The target is the mercuric resistance operon regulatory protein from Acidimicrobiaceae.

Target sequence: MKKVRIGELAKQTRVPVKTLRYYEEIGVLAIAHRGAQGYREYPDDAVDQVRFIKASQAVGLSLKEIREIIAHRQAGVVPCQQVLALLQKRAYDYQERIDELTQARKTLDQLVARAQELEPQDCLPGEVCHLIPSRSAVIGKDQLSNNRFQPNVR

Starting binder sequence: NMDEEELLEEYEPSILLPPYESFIFDLRRVIRRYKKGKITAEEAIEQMEYELIDYEEELEVEAEEQ

Folding the sequences together gives this model.
């Protein structure tokens, strides 16, 4: 099998050399062999291993979770239900974030619409702008758990 | 798993540094491990040589990306 030096692995995966060393140290990337000249050398499937790590991070898995998945694969166990559960949890978390951002955007749209009906002279120098109400008028039923938050007075 | 958390703490800060500063950080780690008796002088010299080889390869990658 052809081996790949860490510099070539970094170029092919667009992952910095220091990050690849870190992946090896925490066990998500296979341990390198040092060739006769002392360079780190990996099996050629290391490219696929690094691409898997990056793809998994992109969907929100932590390196700790990724290491657990890889350890199960190396032990000959395919942890499909564990992986599915992790992915489903991340998808649920992303949907909750989308809903939060959607609600925030709707609130902002309402403030912008209100501001477009105001005259420039309705804003006073040195005071909090009228465009952002000082009380909870911008908060609907799904407010950002700030019920115990004291309003900023000044 | 203890060594795992210590490893993560020691390496994670160096990962965020530019290559030269990261290299210096790693060399100091080798010296510290030797002074704590965790590695022999021969092992420390070997690890320092490997840190230099890794650093030079990292610089080659950066130069080729220009």
């Amino acid at each position: 099998m052809k081996k790949v030096r860490i510099g070539e692995l970094a170029k092919q995966t667009r992952v910095p050399v220091k990050t690849l060393r870190y992946y090896e140290e925490i066990g998500v990337l296979a341990i390198a062999h040092r060739g006769a000249q002392g360079y780190r050398e990996y099996p050629d499937d290391a490219v696929d291993q690094v691409r898997f790590i990056k793809a998994s991070q992109a969907v929100g898995l932590s390196l700790k979770e990724i290491r657990e998945i890889i350890a199960h694969r190396q032990a000959g166990v395919v942890p499909c239900q564990q992986v599915l559960a992790l992915l489903q949890k991340r998808a649920y978390d992303y949907q909750e974030r989308i809903d939060e951002l959607t609600q925030a955007r709707k609130t902002l749209d309402q403030l912008v619409a209100r501001a477009q009906e105001l005259e420039p002279q309705d804003c006073l120098p040195g005071e909090v702008c009228h465009l952002i109400p000082s009380r909870s008028a911008v908060i609907g039923k799904d407010q950002l758990s700030n019920n115990r938050f004291q309003p900023n007075v000044r | 798993n203890m060594d795992e958390e210590e490893l993560l703490e020691e390496y994670e800060p160096s990962i965020l540094l530019p290559p030269y500063e990261s290299f210096i950080f790693d060399l100091r780690r080798v010296i510290r491990r030797y002074k704590k008796g965790k590695i022999t002088a021969e092992e420390a010299i070997e690890q320092m040589e490997y840190e230099l080889i890794d650093y030079e390869e990292e610089l080659e990658v950066e130069a080729e990306e220009q």

All structures and effects on binding here are computed predictions, not measurements.

The first design puts glutamate in place of the binder's Leu7, serine in place of Pro19 and leucine in place of Asp26. Only Asp26 has steady contacts, salt bridges to target Lys18 and Arg21. This variant is predicted to bind far more strongly than the start and becomes the baseline. Ser19 and Leu26 merely graze the target, but binder Glu12 now packs and hydrogen-bonds against target Tyr22. The two salt bridges appear dispensable, though no single substitution can be credited.

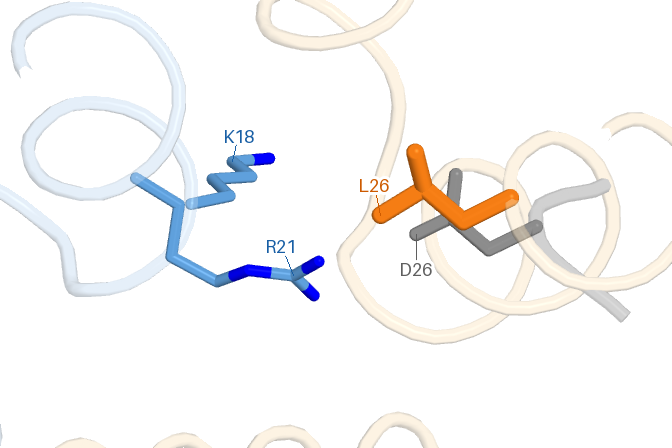
Leucine in place of Asp26 near target Lys18 and Arg21, with the old side chain gray, the new one orange and target residues blue. Throughout, dashed lines are the polar contacts of just the one model drawn; some don't hold up in repeat predictions, and the text doesn't count them.

Next come valine in place of Ile15, which packs on target Lys18 and Tyr22, and asparagine in place of Tyr50, which rests on target Arg34 and Gly38. Incorporating them is expected to reduce affinity, so the baseline stands. Val15 loses a backbone hydrogen bond to Lys18, and Asn50 misses Gly38. The smaller side chains probably fill these sites less well.

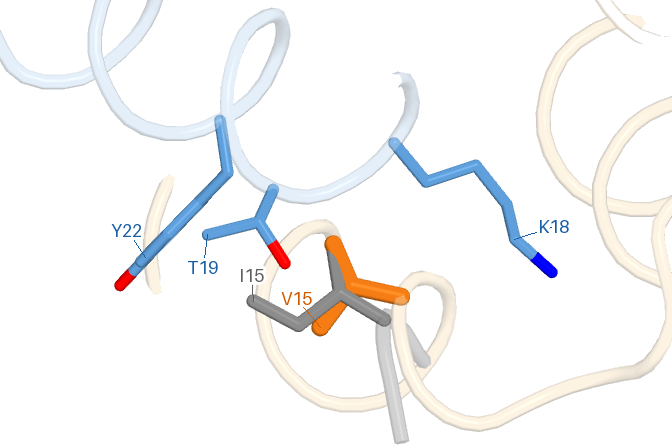
Valine in place of Ile15, with target Lys18, Thr19 and Tyr22.

Lysine goes in place of Arg29, glutamine in place of Arg33 and lysine in place of Glu58. Arg29 pairs with target Glu25, which Arg33 brushes, while Glu58 hydrogen-bonds to the backbone of target Val17 and Lys18. The combination is likely a major setback and is dropped. No reliable pose emerges. Lysine cannot accept backbone hydrogen bonds as Glu58 does, which may be the cause.

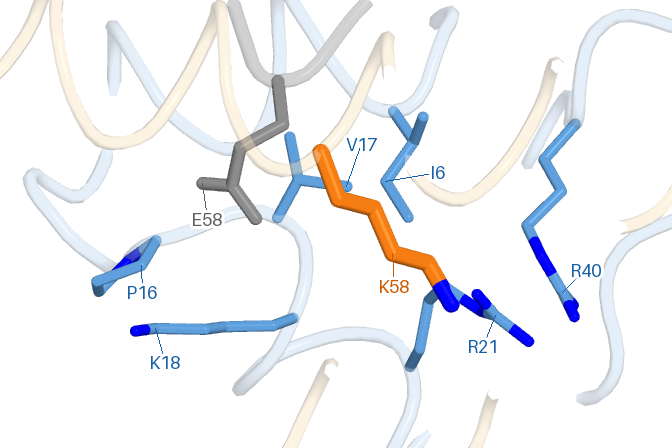
Lysine in place of Glu58, overlaid on the earlier pose, with target Pro16, Val17, Lys18 and Arg21.

Another design has glutamate in place of Leu8, serine in place of Glu12 and arginine in place of Glu64. The originals touch target Glu25, Tyr22 and Lys11, respectively. The variant loses predicted affinity and is set aside. Ser12 hardly reaches Tyr22, and the other two keep no steady contact, plausibly because each now faces a like charge.

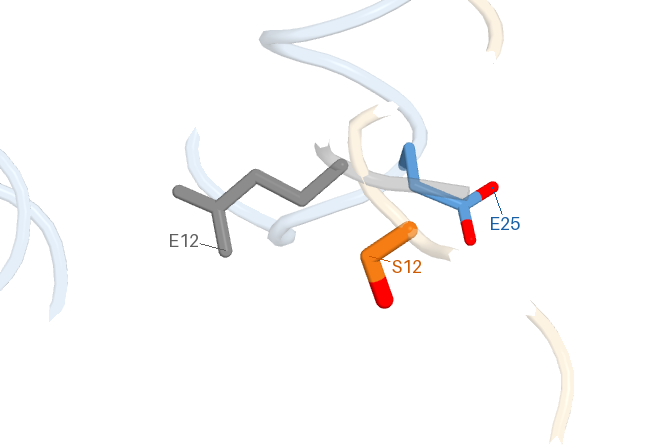
Serine in place of Glu12 near target Glu25, with the old binder overlaid on the new pose.

Leucine goes in place of Ile15, on target Lys18 and Tyr22, and threonine in place of Ser22, which grazes that lysine. The modelled interaction benefits, and this becomes the baseline. Leu15 keeps the isoleucine's contacts, while Thr22 packs on Lys18. Threonine's extra methyl group may suit the lysine's aliphatic stem, although leucine's shape could also contribute.

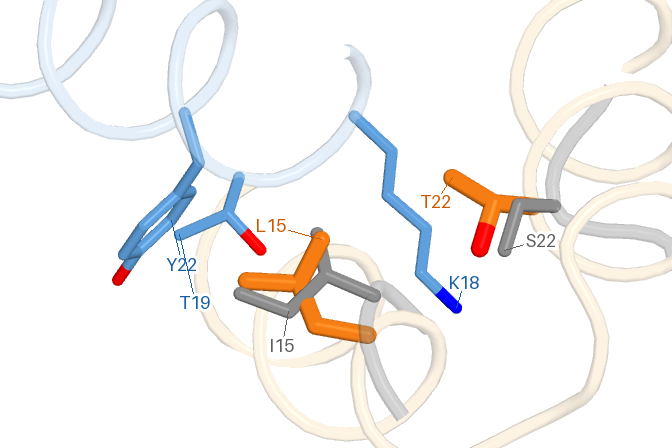
Leucine in place of Ile15 and threonine in place of Ser22, with target Lys18, Thr19 and Tyr22.

The next design takes glutamine in place of both Leu15 and Glu64, and threonine in place of Asp54. Leu15 covers target Lys18 and Tyr22, Glu64 pairs with target Lys11, and Asp54 bridges target Arg21, Arg34 and Arg40. The computed verdict is a loss, leaving the baseline unchanged. Gln15 disengages, and Thr54 and Gln64 each manage a hydrogen bond but no salt bridge. Both lost packing and lost charge pairing probably matter.

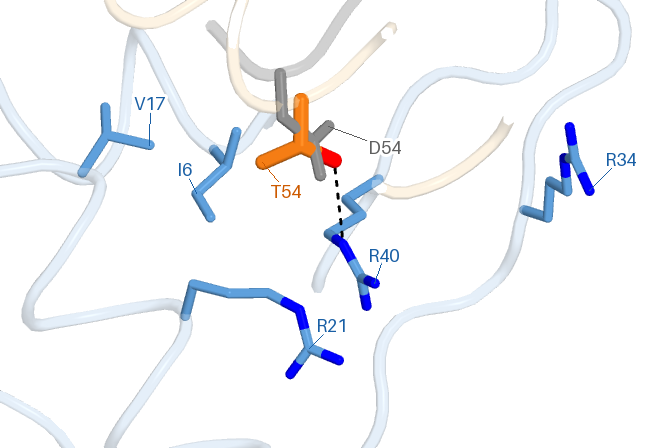
Threonine in place of Asp54, with target Ile6, Arg21, Arg34 and Arg40.

Glutamine goes in place of Glu12, a partner of target Tyr22, and lysine in place of the binder's Pro18, which skims target Lys18. This variant is predicted to be a much weaker binder and is discarded. Gln12 keeps its contacts, but binder Leu15 loses its hydrogen bond to that lysine and Thr22 its packing there. Replacing proline may loosen the loop, and the added positive charge may be unwelcome.

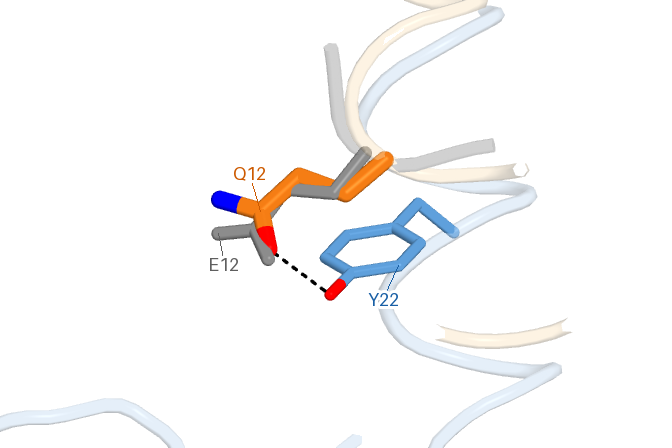
Glutamine in place of Glu12, with target Tyr22.

Two reversions follow: isoleucine in place of Leu15, on target Lys18 and Tyr22, and proline in place of Ser19, at the edge of that lysine. Incorporating both is expected to cut affinity sharply, so neither stays. Ile15 still packs but loses the backbone hydrogen bond. Since isoleucine made that bond alongside Ser19, the proline may be altering the local backbone.

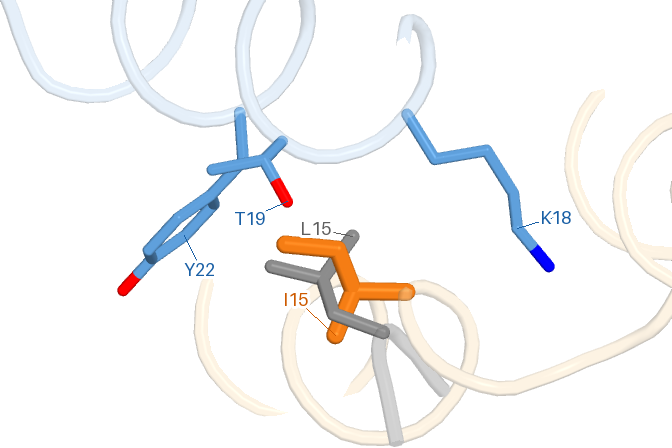
Isoleucine in place of Leu15, with target Lys18, Thr19 and Tyr22.

Aspartate goes in place of Glu12, which hydrogen-bonds to target Tyr22, and histidine in place of Arg29, which pairs with target Glu25. This is likely a large setback, and the baseline holds. The pose shifts, Asp12 packs without the hydrogen bond, and His29 has no steady partner. Both side chains may simply be too short.

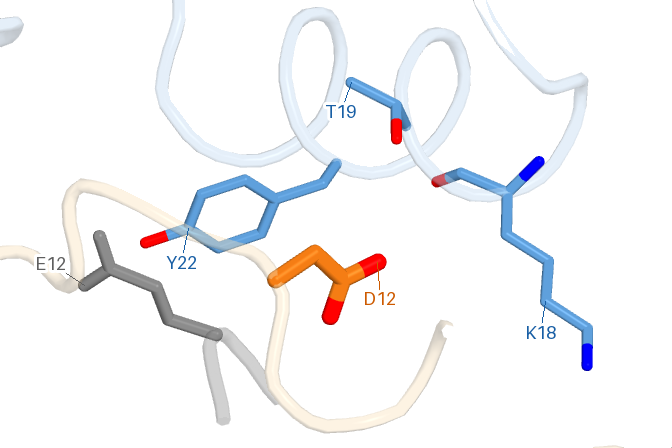
Aspartate in place of Glu12, with target Lys18, Thr19 and Tyr22.

Methionine goes in place of Glu12, and tyrosine in place of both Leu15 and Thr22. Together the originals hold target Tyr22 and Lys18. The variant loses much of its predicted affinity and is not kept. Met12 disengages, the new tyrosines do pack on the target, and binder Tyr11 loses its packing. The rings may crowd this patch, and methionine cannot reproduce glutamate's hydrogen bond.

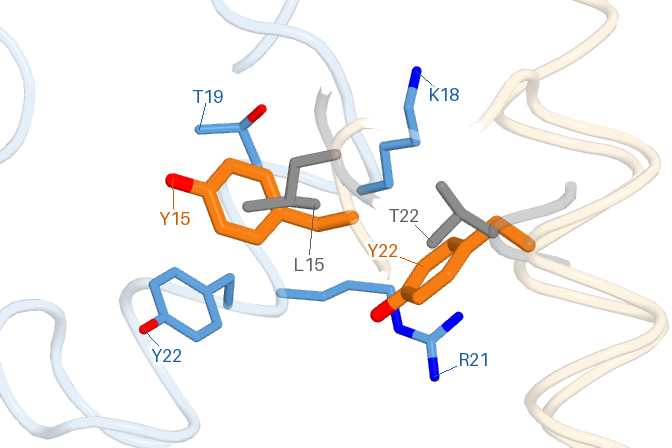
Tyrosine in place of Leu15 and Thr22, with target Lys18, Thr19, Arg21 and Tyr22.

On the third helix, glutamine goes in place of Tyr50, valine in place of Ile53 and glutamate in place of Asp54. The first two cover target Arg34, Gly38 and Tyr39, and Asp54 binds the three arginines. The modelled interaction suffers badly, so the baseline remains. No convincing pose is found. Charge is preserved, which points to lost packing or an overlong acid.

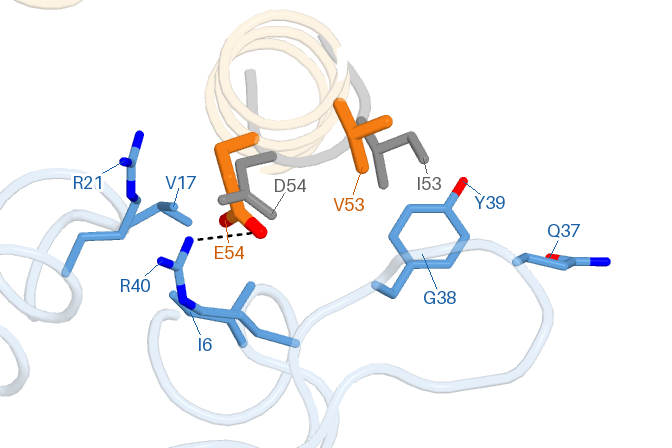
Glutamate in place of Asp54 and valine in place of Ile53, with target Arg21, Gly38, Tyr39 and Arg40.

Aspartate goes in place of Tyr11, which packs on target Tyr22 and Glu25, and alanine in place of Glu64, the partner of target Lys11. The computed verdict is a heavy loss, and both are dropped. Neither new residue holds a contact, and binder Glu12 loses its hydrogen bond. The missing ring and salt bridge probably weaken opposite ends of the interface.

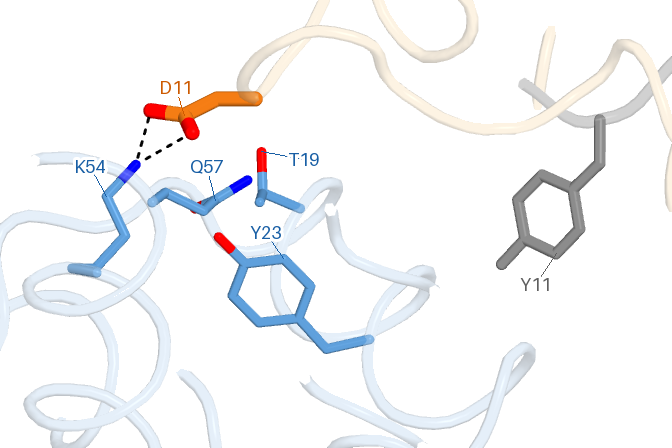
Aspartate in place of Tyr11, with the old binder overlaid on the new pose and target Thr19, Tyr23, Lys54 and Gln57 drawn.

Next are leucine in place of Glu12, glycine in place of Leu26 and arginine in place of Asp54. The originals hold target Tyr22, graze target Arg21 and bridge the arginine cluster, respectively. This variant is predicted to bind far more weakly and is abandoned. Its pose is uncertain. Arginine among arginines should be repelled, and glycine may destabilize the second helix.

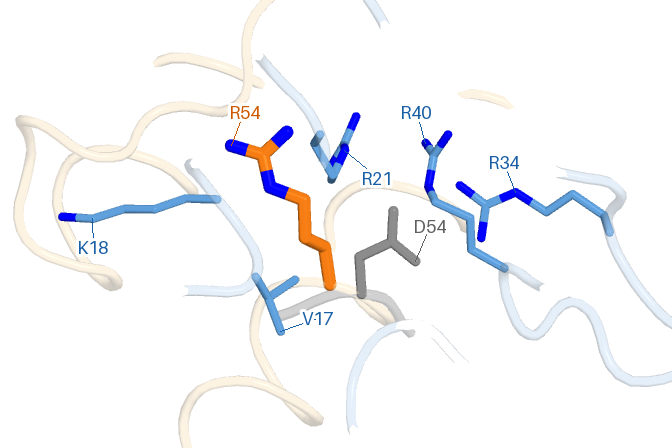
Arginine in place of Asp54, overlaid on the earlier pose, with target Arg21, Arg34 and Arg40.

Tryptophan goes in place of both Leu15 and Asp54, and glutamine in place of Glu64. The old residues engage target Lys18 and Tyr22, the arginine cluster, and target Lys11. Incorporating these is expected to reduce affinity greatly, so the baseline stands. Again there is no dependable pose, perhaps because two bulky rings arrive as two acids leave.

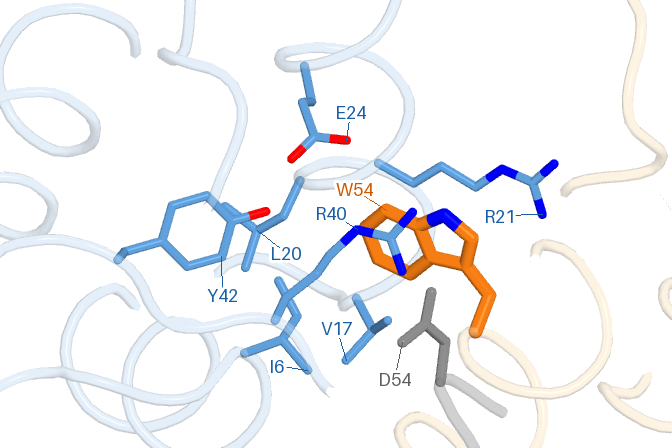
Tryptophan in place of Asp54, with target Ile6, Val17, Arg21 and Arg40.

Valine goes in place of the binder's Phe25 and glutamine in place of Glu46, neither of which steadily touches the target. The pair is likely an improvement and becomes the baseline. The new residues also make no steady contact, yet binder Leu8 gains packing on target Tyr22, and Tyr11 packs on target Arg21 and hydrogen-bonds to the backbone of target Lys18. The effect seems indirect, perhaps a resettling of the helices.

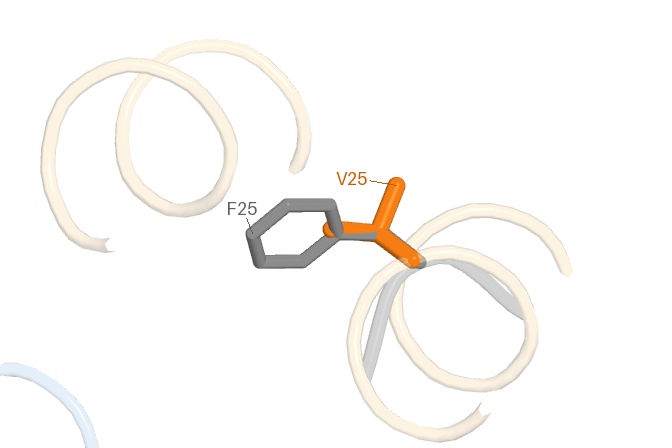
Valine in place of Phe25, with no target residue close enough to draw.

Glutamate goes in place of Thr22, which packs on target Lys18, and threonine in place of Ile53, which lies on target Gly38 and Tyr39. The variant loses a great deal of predicted affinity and is not adopted. Glu22 adds a salt bridge and Thr53 keeps both partners, but the contacts just gained by binder Leu8 and Tyr11 disappear. The new charge pair apparently cannot offset that loss or the more polar surface at position 53.

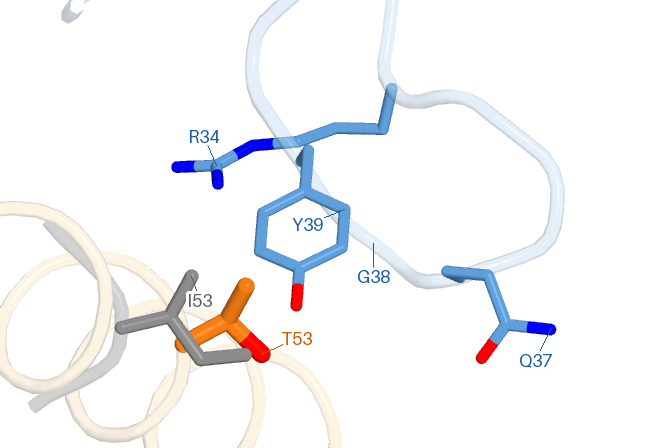
Threonine in place of Ile53, with target Arg34, Gln37, Gly38 and Tyr39.

The best design overall, predicted to bind far better than the start and with a confidently modelled interface, carries Glu7, Leu15, Ser19, Thr22, Val25, Leu26 and Gln46.

Final binder sequence: NMDEEEELEEYEPSLLLPSYETFIVLLRRVIRRYKKGKITAEEAIQQMEYELIDYEEELEVEAEEQ

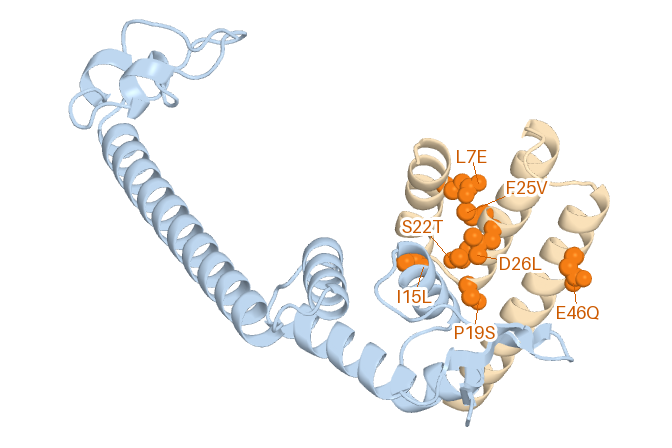
The final complex, with the target pale blue, the binder pale orange and side chains that differ from the start as orange spheres.

The predictions favor a binder that covers two patches, though grouped substitutions leave individual preferences tentative. Around target Lys18, Tyr22 and Glu25, they favor an aliphatic Leu8, an aromatic Tyr11, a hydrogen-bonding Glu12, a medium-sized hydrophobic Leu15, a compact Thr22 and a long, basic Arg29, with proline kept at binder position 18 and avoided at 19.

On the binder's third helix, they favor a short acid, Asp54, among target Arg21, Arg34 and Arg40, with Tyr50 and Ile53 packing around target Gly38. Binder Glu57 and Glu58 accept backbone hydrogen bonds, and Glu64 pairs with target Lys11. The changes to avoid are positive charge along this acidic face, bulky rings at binder positions 15, 22 and 54, and smaller or more polar replacements for the packing residues.